# Fitting an antibody to a polar, acid-rich patch

An exposed polar surface is an awkward thing to bind. Its amides and carboxylates are already well served by water, so a binder must replace those hydrogen bonds while finding some nonpolar surface to cover. Our site, on a pathogenicity locus protein from Opitutae, poses this problem across short helices and the loops between them.

The target sequence is: MFPAKKKKKVDYEALNSALMRIPRFDVAAARNLIDIGIREIYQLQGRAPEVLFDEAKNKTPGIPQDRIRYFRMAVYYAESDEPEQKRLHPDEWA

The starting antibody Fv is: VH: EVQLVESGGGLVQPGGSLRLSCAASGFTISSRGMSWVRQAPGKGLEWVATIFKDGANIYYLDSVKGRFTISRDSSKNTLYLQMNSLRAEDTAVYYCAPYSYRGFDYWGQGTLVTVSS VL: DIQMTQSPSSLSASVGDRVTITCKASQNIYSVVAWYQQKPGKAPKTLIYLADKLHTGVPSRFSGSGSGTDFTLTISSLQPEDFATYFCLQSYGWPWTFGQGTKVEIK

Predicted starting complex, target first:
């Protein structure tokens, strides 16, 4: 699988993180989670997505409001037994 | 429907050991993070231990580290708490519960552990 | 560790009264508070999660409010079946911690 996303300067830590194993995840969302201390998928269990987004906004100004879709999907993935594939798309989490 | 049944409690002397079991039905135990929570008689609730969904990551209350071991057996759909070097302050009803970002949604009925001479 | 200081420790009230129970967190926990009801000899039951969200099947006379460090559980019109002990829980950070509990007695 080839990465499809590029920034002006590539964020290799986020791109190579275990968080990027979440289907259709976003490198910027992974960076947000890493910056608030979440580096592994298991650490999302028991974390409220709206609170993760608030923590991310406190850490990094200018995060788009729709970034929360990725946080919601990520927690669903981390807490689900057999996640429904149709729900592993950020647009399902508006 | 989710059901959780704790067992294995009883009377034990200080320094003794017990193994608690929590039989789950209505969900697969390996698909959820699972916790033990205890309540001393007439007292409040205290979180004891959590095993994360991956089965490899585990957190303990500091006062039980090195004495208690949380584990699970997916083939029996059962969570365990091995309690060694028991102390009087470990006397409590022990509950098992799955967790999510909403906290503890479901609780078993509990099993009583009494540590006394 | 995050401390949850719950008050009062007990109260007596009449059927129909408005009852308010508070929890204060030792640090910002955003809205990550749940409230539990426990009757004697029974396991706790969830009333409220994420500070103000009503759990499935919980009567609407129960409500929660607060954010940051100060949280409140309210029973708008106390009923005889509400005799119980109530606990708050923070699940923002490990270890997860409970308030000490509030025993509600019906006069």
């Amino acid at each position: 699988m080839f990465p499809a996303k590029k920034k002006k300067k590539v964020d290799y830590e986020a791109l190579n993180s275990a968080l990027m194993r979440i289907p259709r995840f976003d490198v910027a969302a992974a960076r947000n989670l890493i910056d608030i201390g979440i580096r592994e998928i298991y650490q999302l269990q028991g974390r409220a997505p709206e609170v993760l987004f608030d923590e991310a906004k406190n850490k990094t100004p200018g995060i788009p409001q729709d970034r929360i879709r990725y946080f919601r999907m990520a927690v669903y993935y981390a807490e689900s037994d057999e996640p429904e594939q149709k729900r592993l798309h950020p647009d399902e989490w508006a | 429907e989710v059901q959780l049944v704790e067992s294995g409690g009883g009377l034990v002397q200080p320094g003794g050991s017990l193994r608690l079991s929590c039989a789950a039905s209505g969900f697969t135990i390996s698909s959820r993070g699972m916790s033990w929570v205890r309540q001393a008689p007439g007292k409040g609730l205290e979180w004891v231990a959590t095993i994360f969904k991956d089965g490899a990551n585990i957190y303990y209350l500091d006062s039980v580290k090195g004495r208690f071991t949380i584990s699970r057996d997916s083939s029996k759909n059962t969570l365990y708490l091995q309690m060694n070097s028991l102390r009087a302050e470990d006397t409590a009803v022990y509950y098992c519960a799955p967790y999510s970002y909403r906290g503890f949604d479901y609780w078993g009925q509990g099993t009583l552990v009494t540590v006394s001479s | 560790d995050i401390q949850m200081t719950q008050s009062p420790s007990s109260l007596s009230a009449s059927v129909g009264d408005r009852v308010t129970i508070t929890c204060k967190a030792s640090q910002n926990i955003y809205s990550v508070v749940a409230w539990y009801q426990q009757k004697p000899g029974k396991a706790p039951k969830t009333l409220i999660y994420l500070a103000d969200k009503l759990h499935t099947g919980v009567p609407s006379r129960f409500s929660g409010s607060g954010s940051g460090t100060d949280f409140t559980l309210t029973i708008s019109s106390l009923q005889p079946e509400d005799f119980a002990t109530y606990f708050c829980l923070q699940s923002y950070g490990w270890p997860w911690t409970f308030g000490q509990g509030t025993k509600v007695e019906i006069k």

Residues are numbered sequentially along each chain, rather than by an antibody scheme. All structures and outcomes here are model predictions, untested at the bench. Each variant is built on, and compared with, the best design so far, called the working design.

## Variant 1

Problem: Would heavy-chain Tyr99Leu/light-chain Tyr30Arg change how the antibody binds?

Solution: Yes, it is predicted to bind more strongly, and both swaps enter the working design. In heavy-chain CDR3, Leu99 still packs against target Gln45 but gives up tyrosine's hydrogen bond to it and contact with Gly46. In light-chain CDR1, Arg30 keeps target Val51 while releasing Asp54, Glu55 and Asn58.

Meanwhile, the heavy-chain Gly33 backbone gains a hydrogen bond to target Gln45, and light-chain Trp96 settles against Gly46. The smaller leucine may let this target loop nestle closer, though neither swap can claim the gain alone.

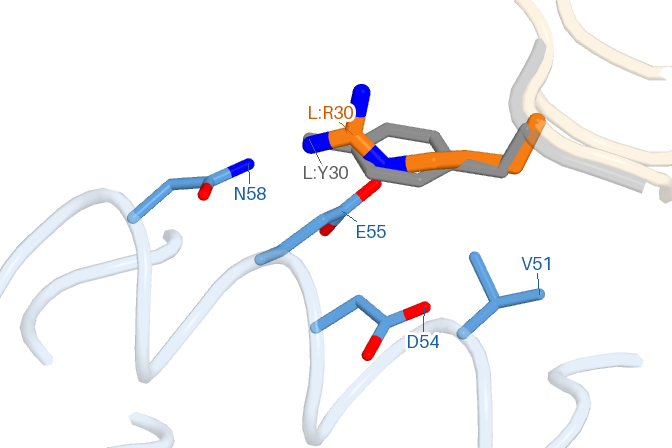
Light-chain Tyr30Arg beside target Val51, Asp54, Glu55 and Asn58, with the old side chain gray, the new one orange and the target's residues blue. The close-ups each come from a single predicted structure, whose polar contacts are dashed; the discussion ignores those that don't recur across predictions.

## Variant 2

Problem: What does heavy-chain Ser100Arg/light-chain Gly93Asp do to binding?

Solution: It weakens predicted binding, so the working design stays. Heavy-chain Ser100 grazes target Gly46 and Glu79, whereas arginine finds no lasting partner. Light-chain position 93, previously out of contact, now brushes target Ala48. The antibody also docks differently, suggesting that these charged CDR3 side chains disturb the original fit.

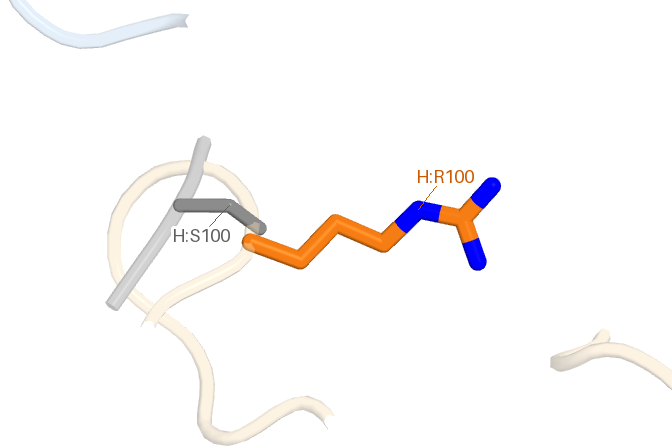
Heavy-chain Ser100Arg, with the old binder laid onto the new pose and no target residue close enough to draw.

## Variant 3

Problem: Is the interaction likely to be reinforced by heavy-chain Arg32Tyr/light-chain Trp96Phe?

Solution: No, it is predicted to be undermined, and we drop both. Heavy-chain Arg32 only skims target Gln45 and Glu79, while tyrosine packs against Glu79 and Asp81. Light-chain Phe96 loosens tryptophan's contact with target Gly46, which heavy-chain Leu99 picks up. Removing a positive charge beside acidic residues could be the cost, but the swaps are not separated.

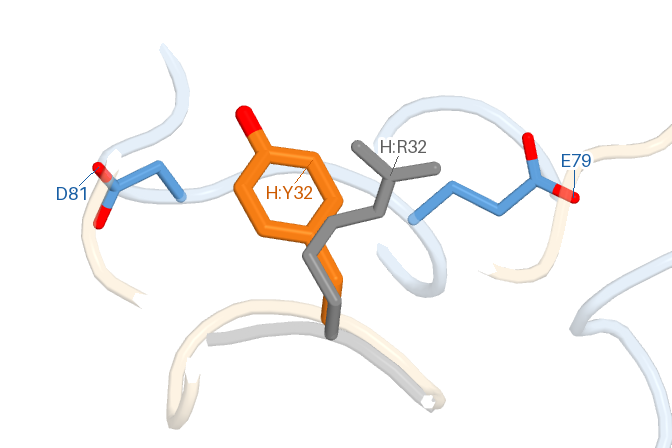
Heavy-chain Arg32Tyr beside target Glu79 and Asp81.

## Variant 4

Problem: What is the binding consequence of light-chain Ser91Asp?

Solution: Greatly reduced binding is predicted, and the swap is discarded. Serine in light-chain CDR3 sits just within reach of target Gly46; with aspartate, the complex has no reliable modelled arrangement. A carboxylate here would probably lose water without gaining a compensating partner.

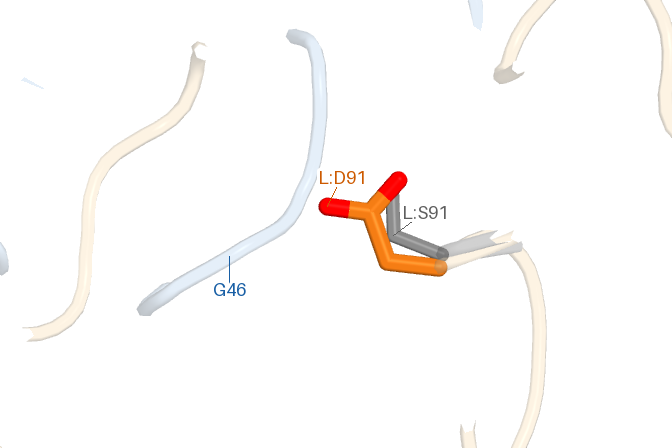
Light-chain Ser91Asp near target Gly46, with the variant laid onto the earlier design's pose.

## Variant 5

Problem: Would heavy-chain Asp54Asn/Tyr59Phe leave the antibody binding any differently?

Solution: Yes, far more weakly in the prediction, so neither is kept. Both lie in heavy-chain CDR2, near target Tyr42. Asn54 packs against that ring where aspartate hardly reaches it, but Phe59 loses the contact Tyr59 makes. This trade does not readily explain so large a drop.

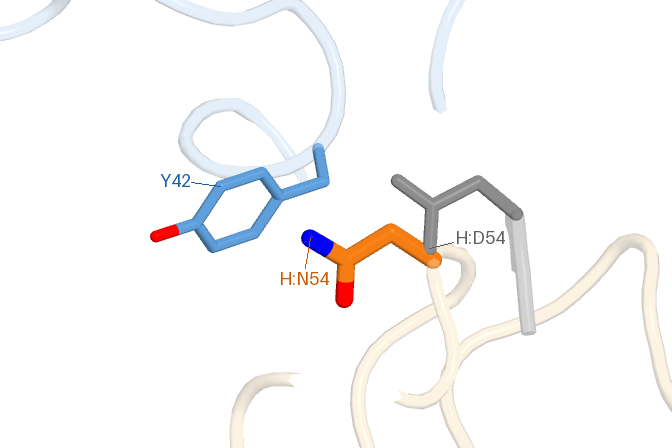
Heavy-chain Asp54Asn beside target Tyr42.

## Variant 6

Problem: What does heavy-chain Ser31Asn do to binding?

Solution: It strengthens predicted binding and joins the working design. In heavy-chain CDR1, serine simply rests against target Asp81. Asparagine keeps that contact and hydrogen-bonds to both the side chain and backbone of Asp81, while neighbouring heavy-chain Arg32 now packs there too. The longer amide seems to have the right reach for this acidic loop.

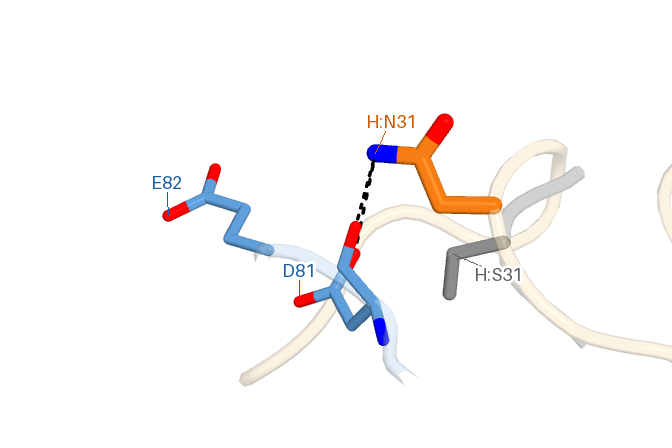
Heavy-chain Ser31Asn beside target Asp81 and Glu82.

## Variant 7

Problem: Is heavy-chain Tyr101Arg/light-chain Tyr92Gln likely to reinforce the interaction?

Solution: No, it likely undermines it severely, and the working design stands. Heavy-chain Tyr101 lies across target Gly46, Arg47, Ala48, Pro49 and Glu79, with its backbone hydrogen-bonded to Glu79. Light-chain Tyr92 packs against and hydrogen-bonds to target Glu55. Without these rings, no dependable pose emerges. Flexible polar side chains probably replace their broad surfaces poorly, though either swap could be responsible.

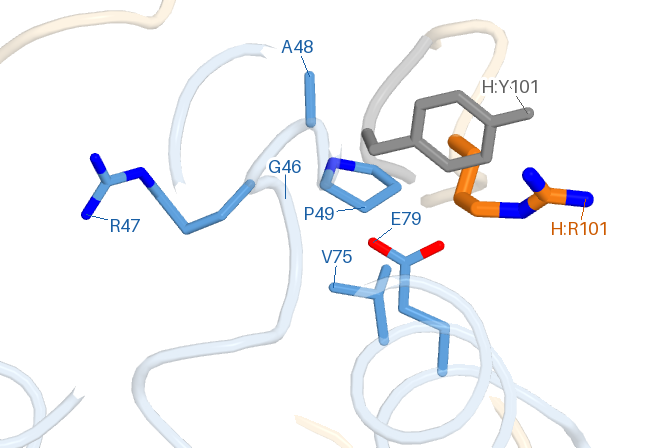
Heavy-chain Tyr101Arg, laid onto the earlier design's pose, among target Gly46, Arg47, Ala48, Pro49, Val75 and Glu79.

## Variant 8

Problem: How would we sum up the effect of heavy-chain Leu99Gln?

Solution: Predicted binding is sharply reduced, so leucine stays. Glutamine only grazes target Gln45, against which leucine packs. The heavy-chain Gly33 hydrogen bond to Gln45 disappears, as does packing of heavy-chain Tyr101 on target Glu79 and light-chain Leu50 on target Ala48. Light-chain Tyr92 gains contact with target Val51, but a polar amide at 99 appears to unsettle the centre of the interface.

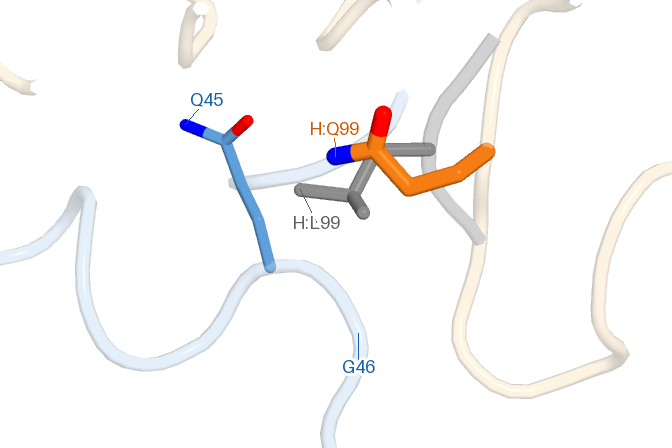
Heavy-chain Leu99Gln beside target Gln45 and Gly46.

## Variant 9

Problem: Would heavy-chain Gly103Pro/light-chain Trp96Tyr make any difference to binding?

Solution: Yes, the antibody is expected to bind more strongly, and both swaps carry forward. Heavy-chain position 103 has no steady target contact before or after. Light-chain Tyr96 touches target Gly46 more lightly than tryptophan, and heavy-chain Leu99 now packs there. Heavy-chain Tyr59 and Tyr101 lose their packing on target Tyr42 and Glu79, respectively. These contacts do not explain the gain; proline may stiffen heavy-chain CDR3 in a useful shape.

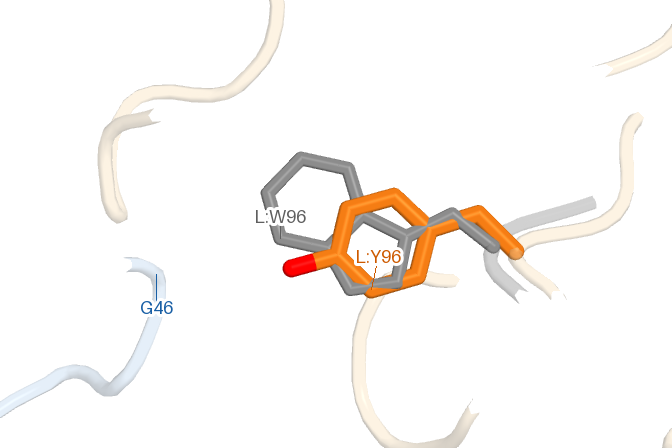
Light-chain Trp96Tyr beside target Gly46.

## Variant 10

Problem: What does heavy-chain Thr28Lys/light-chain Arg30Tyr do to binding?

Solution: Nothing notable; predicted binding holds steady, and we keep the working design. Heavy-chain Lys28, like threonine, only skirts target Asp81 and Glu82. Light-chain Tyr30 keeps target Val51 and recovers its packing on Asp54 and Glu55 and its hydrogen bond to Asn58. Heavy-chain Tyr59 and light-chain Tyr92 also regain packing, while heavy-chain Leu99 leaves target Gly46. A more extensive interface need not be a better one.

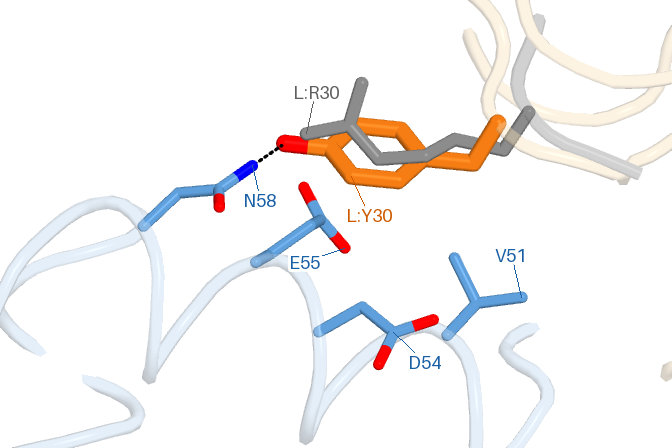
Light-chain Arg30Tyr beside target Val51, Asp54, Glu55 and Asn58.

## Variant 11

Problem: Is the interaction likely to be reinforced by heavy-chain Asn31Ser/Leu99Tyr?

Solution: No, it is likely to be badly undermined, and both are rejected. The swaps remove the asparagine that hydrogen-bonds to target Asp81 and the leucine that packs on target Gln45 and Gly46, and the model finds no convincing pose. Serine and tyrosine both occur in the starting antibody, so their effect probably depends on the swaps adopted since.

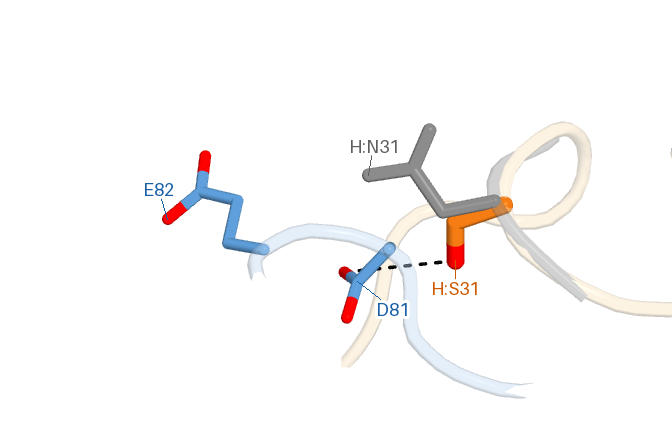
Heavy-chain Asn31Ser beside target Asp81 and Glu82.

## Variant 12

Problem: What is the binding consequence of light-chain Tyr92Phe?

Solution: Predicted binding is essentially unaltered, and tyrosine remains. Removing the hydroxyl costs the hydrogen bond to target Glu55, leaving only a glancing contact, and light-chain Arg30 slips off target Val51. That hydrogen bond seems to add little, perhaps because water serves the glutamate equally well.

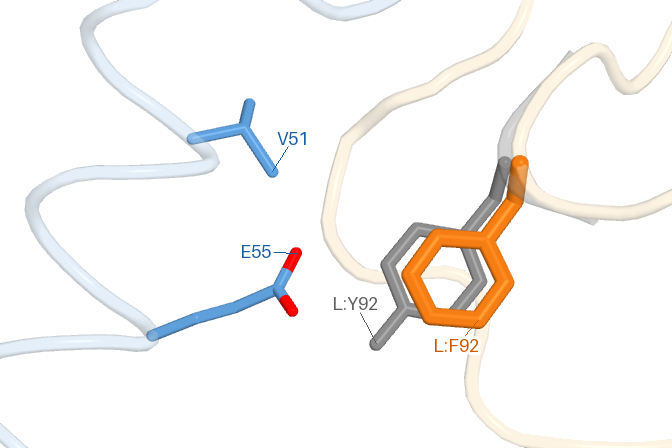
Light-chain Tyr92Phe beside target Val51 and Glu55.

## Variant 13

Problem: Would heavy-chain Phe52Leu/light-chain Arg30Tyr alter binding?

Solution: Yes, predicted binding is much weaker, so neither is adopted. Heavy-chain Phe52 spans target Tyr42 and Gln45, but leucine holds only Tyr42. Next door, heavy-chain Lys53 moves its hydrogen bond from the backbone of target Ser80 to that of Ala78 and packs on Gln45, while heavy-chain Asp54 meets target Tyr42. Light-chain Tyr30 makes the same contacts as in variant 10, where binding held steady, so suspicion falls on the lost phenylalanine.

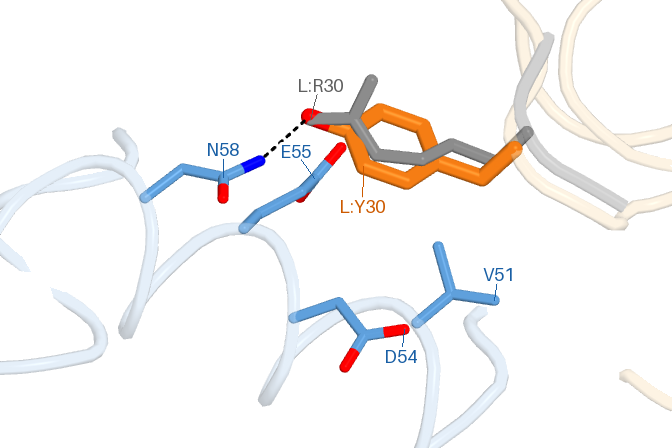
Light-chain Arg30Tyr next to target Val51, Asp54, Glu55 and Asn58.

## Variant 14

Problem: What does heavy-chain Phe52Ala do to binding?

Solution: It weakens predicted binding drastically, and phenylalanine stays. With a methyl group replacing the ring that covers target Tyr42 and Gln45, no trustworthy pose remains. This single swap supports the idea that the position needs a broad aromatic face.

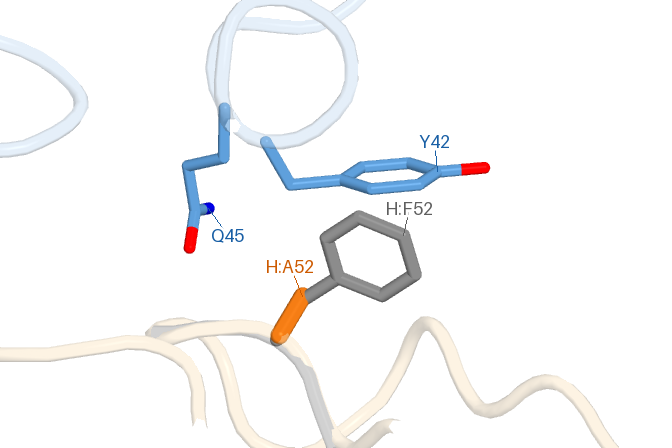
Heavy-chain Phe52Ala near target Tyr42 and Gln45, with the variant laid onto the earlier design's pose.

## Variant 15

Problem: Is heavy-chain Leu99Asn likely to reinforce the interaction?

Solution: No, it likely undermines it heavily, and the swap is set aside. Leucine packs on target Gln45 and Gly46, whereas asparagine yields no well-defined complex. The two are similar in size, so polarity is the probable culprit, as with glutamine.

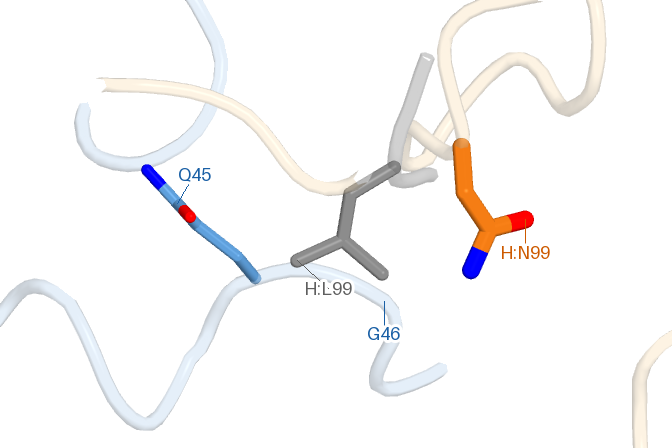
Heavy-chain Leu99Asn beside target Gln45 and Gly46.

## Variant 16

Problem: How would we sum up the effect of light-chain Ser31Ile?

Solution: Binding is predicted to be about the same, so the working design is unchanged. Isoleucine packs against target Val51, which serine scarcely reaches, but light-chain Arg30 loses its own contact there. One neighbour apparently just replaces the other.

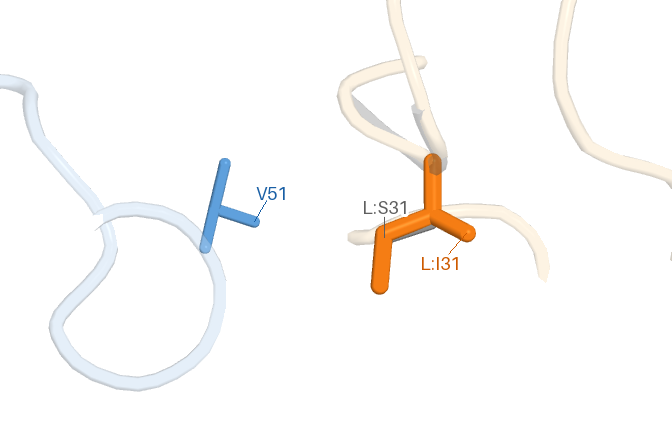
Light-chain Ser31Ile beside target Val51.

## What this target wants

The best design is variant 9, carrying heavy-chain Ser31Asn/Tyr99Leu/Gly103Pro and light-chain Tyr30Arg/Trp96Tyr. It has a confidently modelled interface and is predicted to bind far better than the starting antibody.

Its sequence is: VH: EVQLVESGGGLVQPGGSLRLSCAASGFTISNRGMSWVRQAPGKGLEWVATIFKDGANIYYLDSVKGRFTISRDSSKNTLYLQMNSLRAEDTAVYYCAPLSYRPFDYWGQGTLVTVSS VL: DIQMTQSPSSLSASVGDRVTITCKASQNIRSVVAWYQQKPGKAPKTLIYLADKLHTGVPSRFSGSGSGTDFTLTISSLQPEDFATYFCLQSYGWPYTFGQGTKVEIK

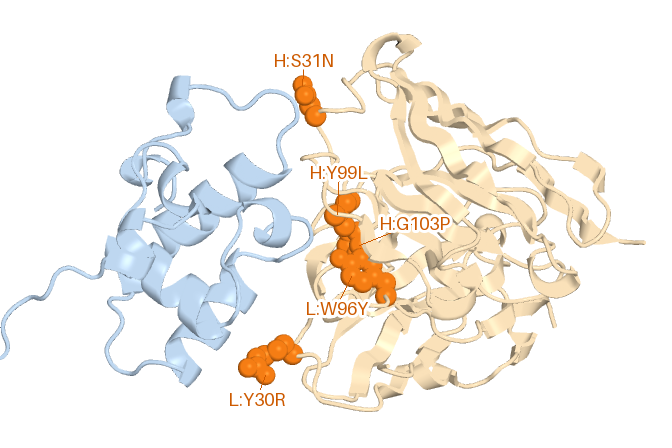
The whole final complex, with the target pale blue, the binder pale orange and side chains that differ from the start shown as orange spheres.

The predictions favor a close fit around the target's Gln45–Gly46 loop: an aromatic ring at heavy-chain 52, nonpolar leucine at heavy-chain 99, and backbone hydrogen bonds from heavy-chain Gly33 and Lys53 to Gln45. They also favor retaining heavy-chain Tyr101 along target Gly46 to Pro49, and the pairing of heavy-chain Pro103 with light-chain Tyr96, although none of these is tested alone.

At the target's acidic loop, they favor asparagine at heavy-chain 31 to hydrogen-bond with Asp81, with heavy-chain Arg32 alongside. The helix bearing target Val51 and Glu55 looks more forgiving, with variants at light-chain 30, 31 and 92 able to leave predicted binding unchanged. The things to avoid are an amide at heavy-chain 99, a smaller side chain at heavy-chain 52, aspartate at light-chain 91, and exchanging the interface tyrosines at heavy-chain 101 and light-chain 92 together for flexible polar residues.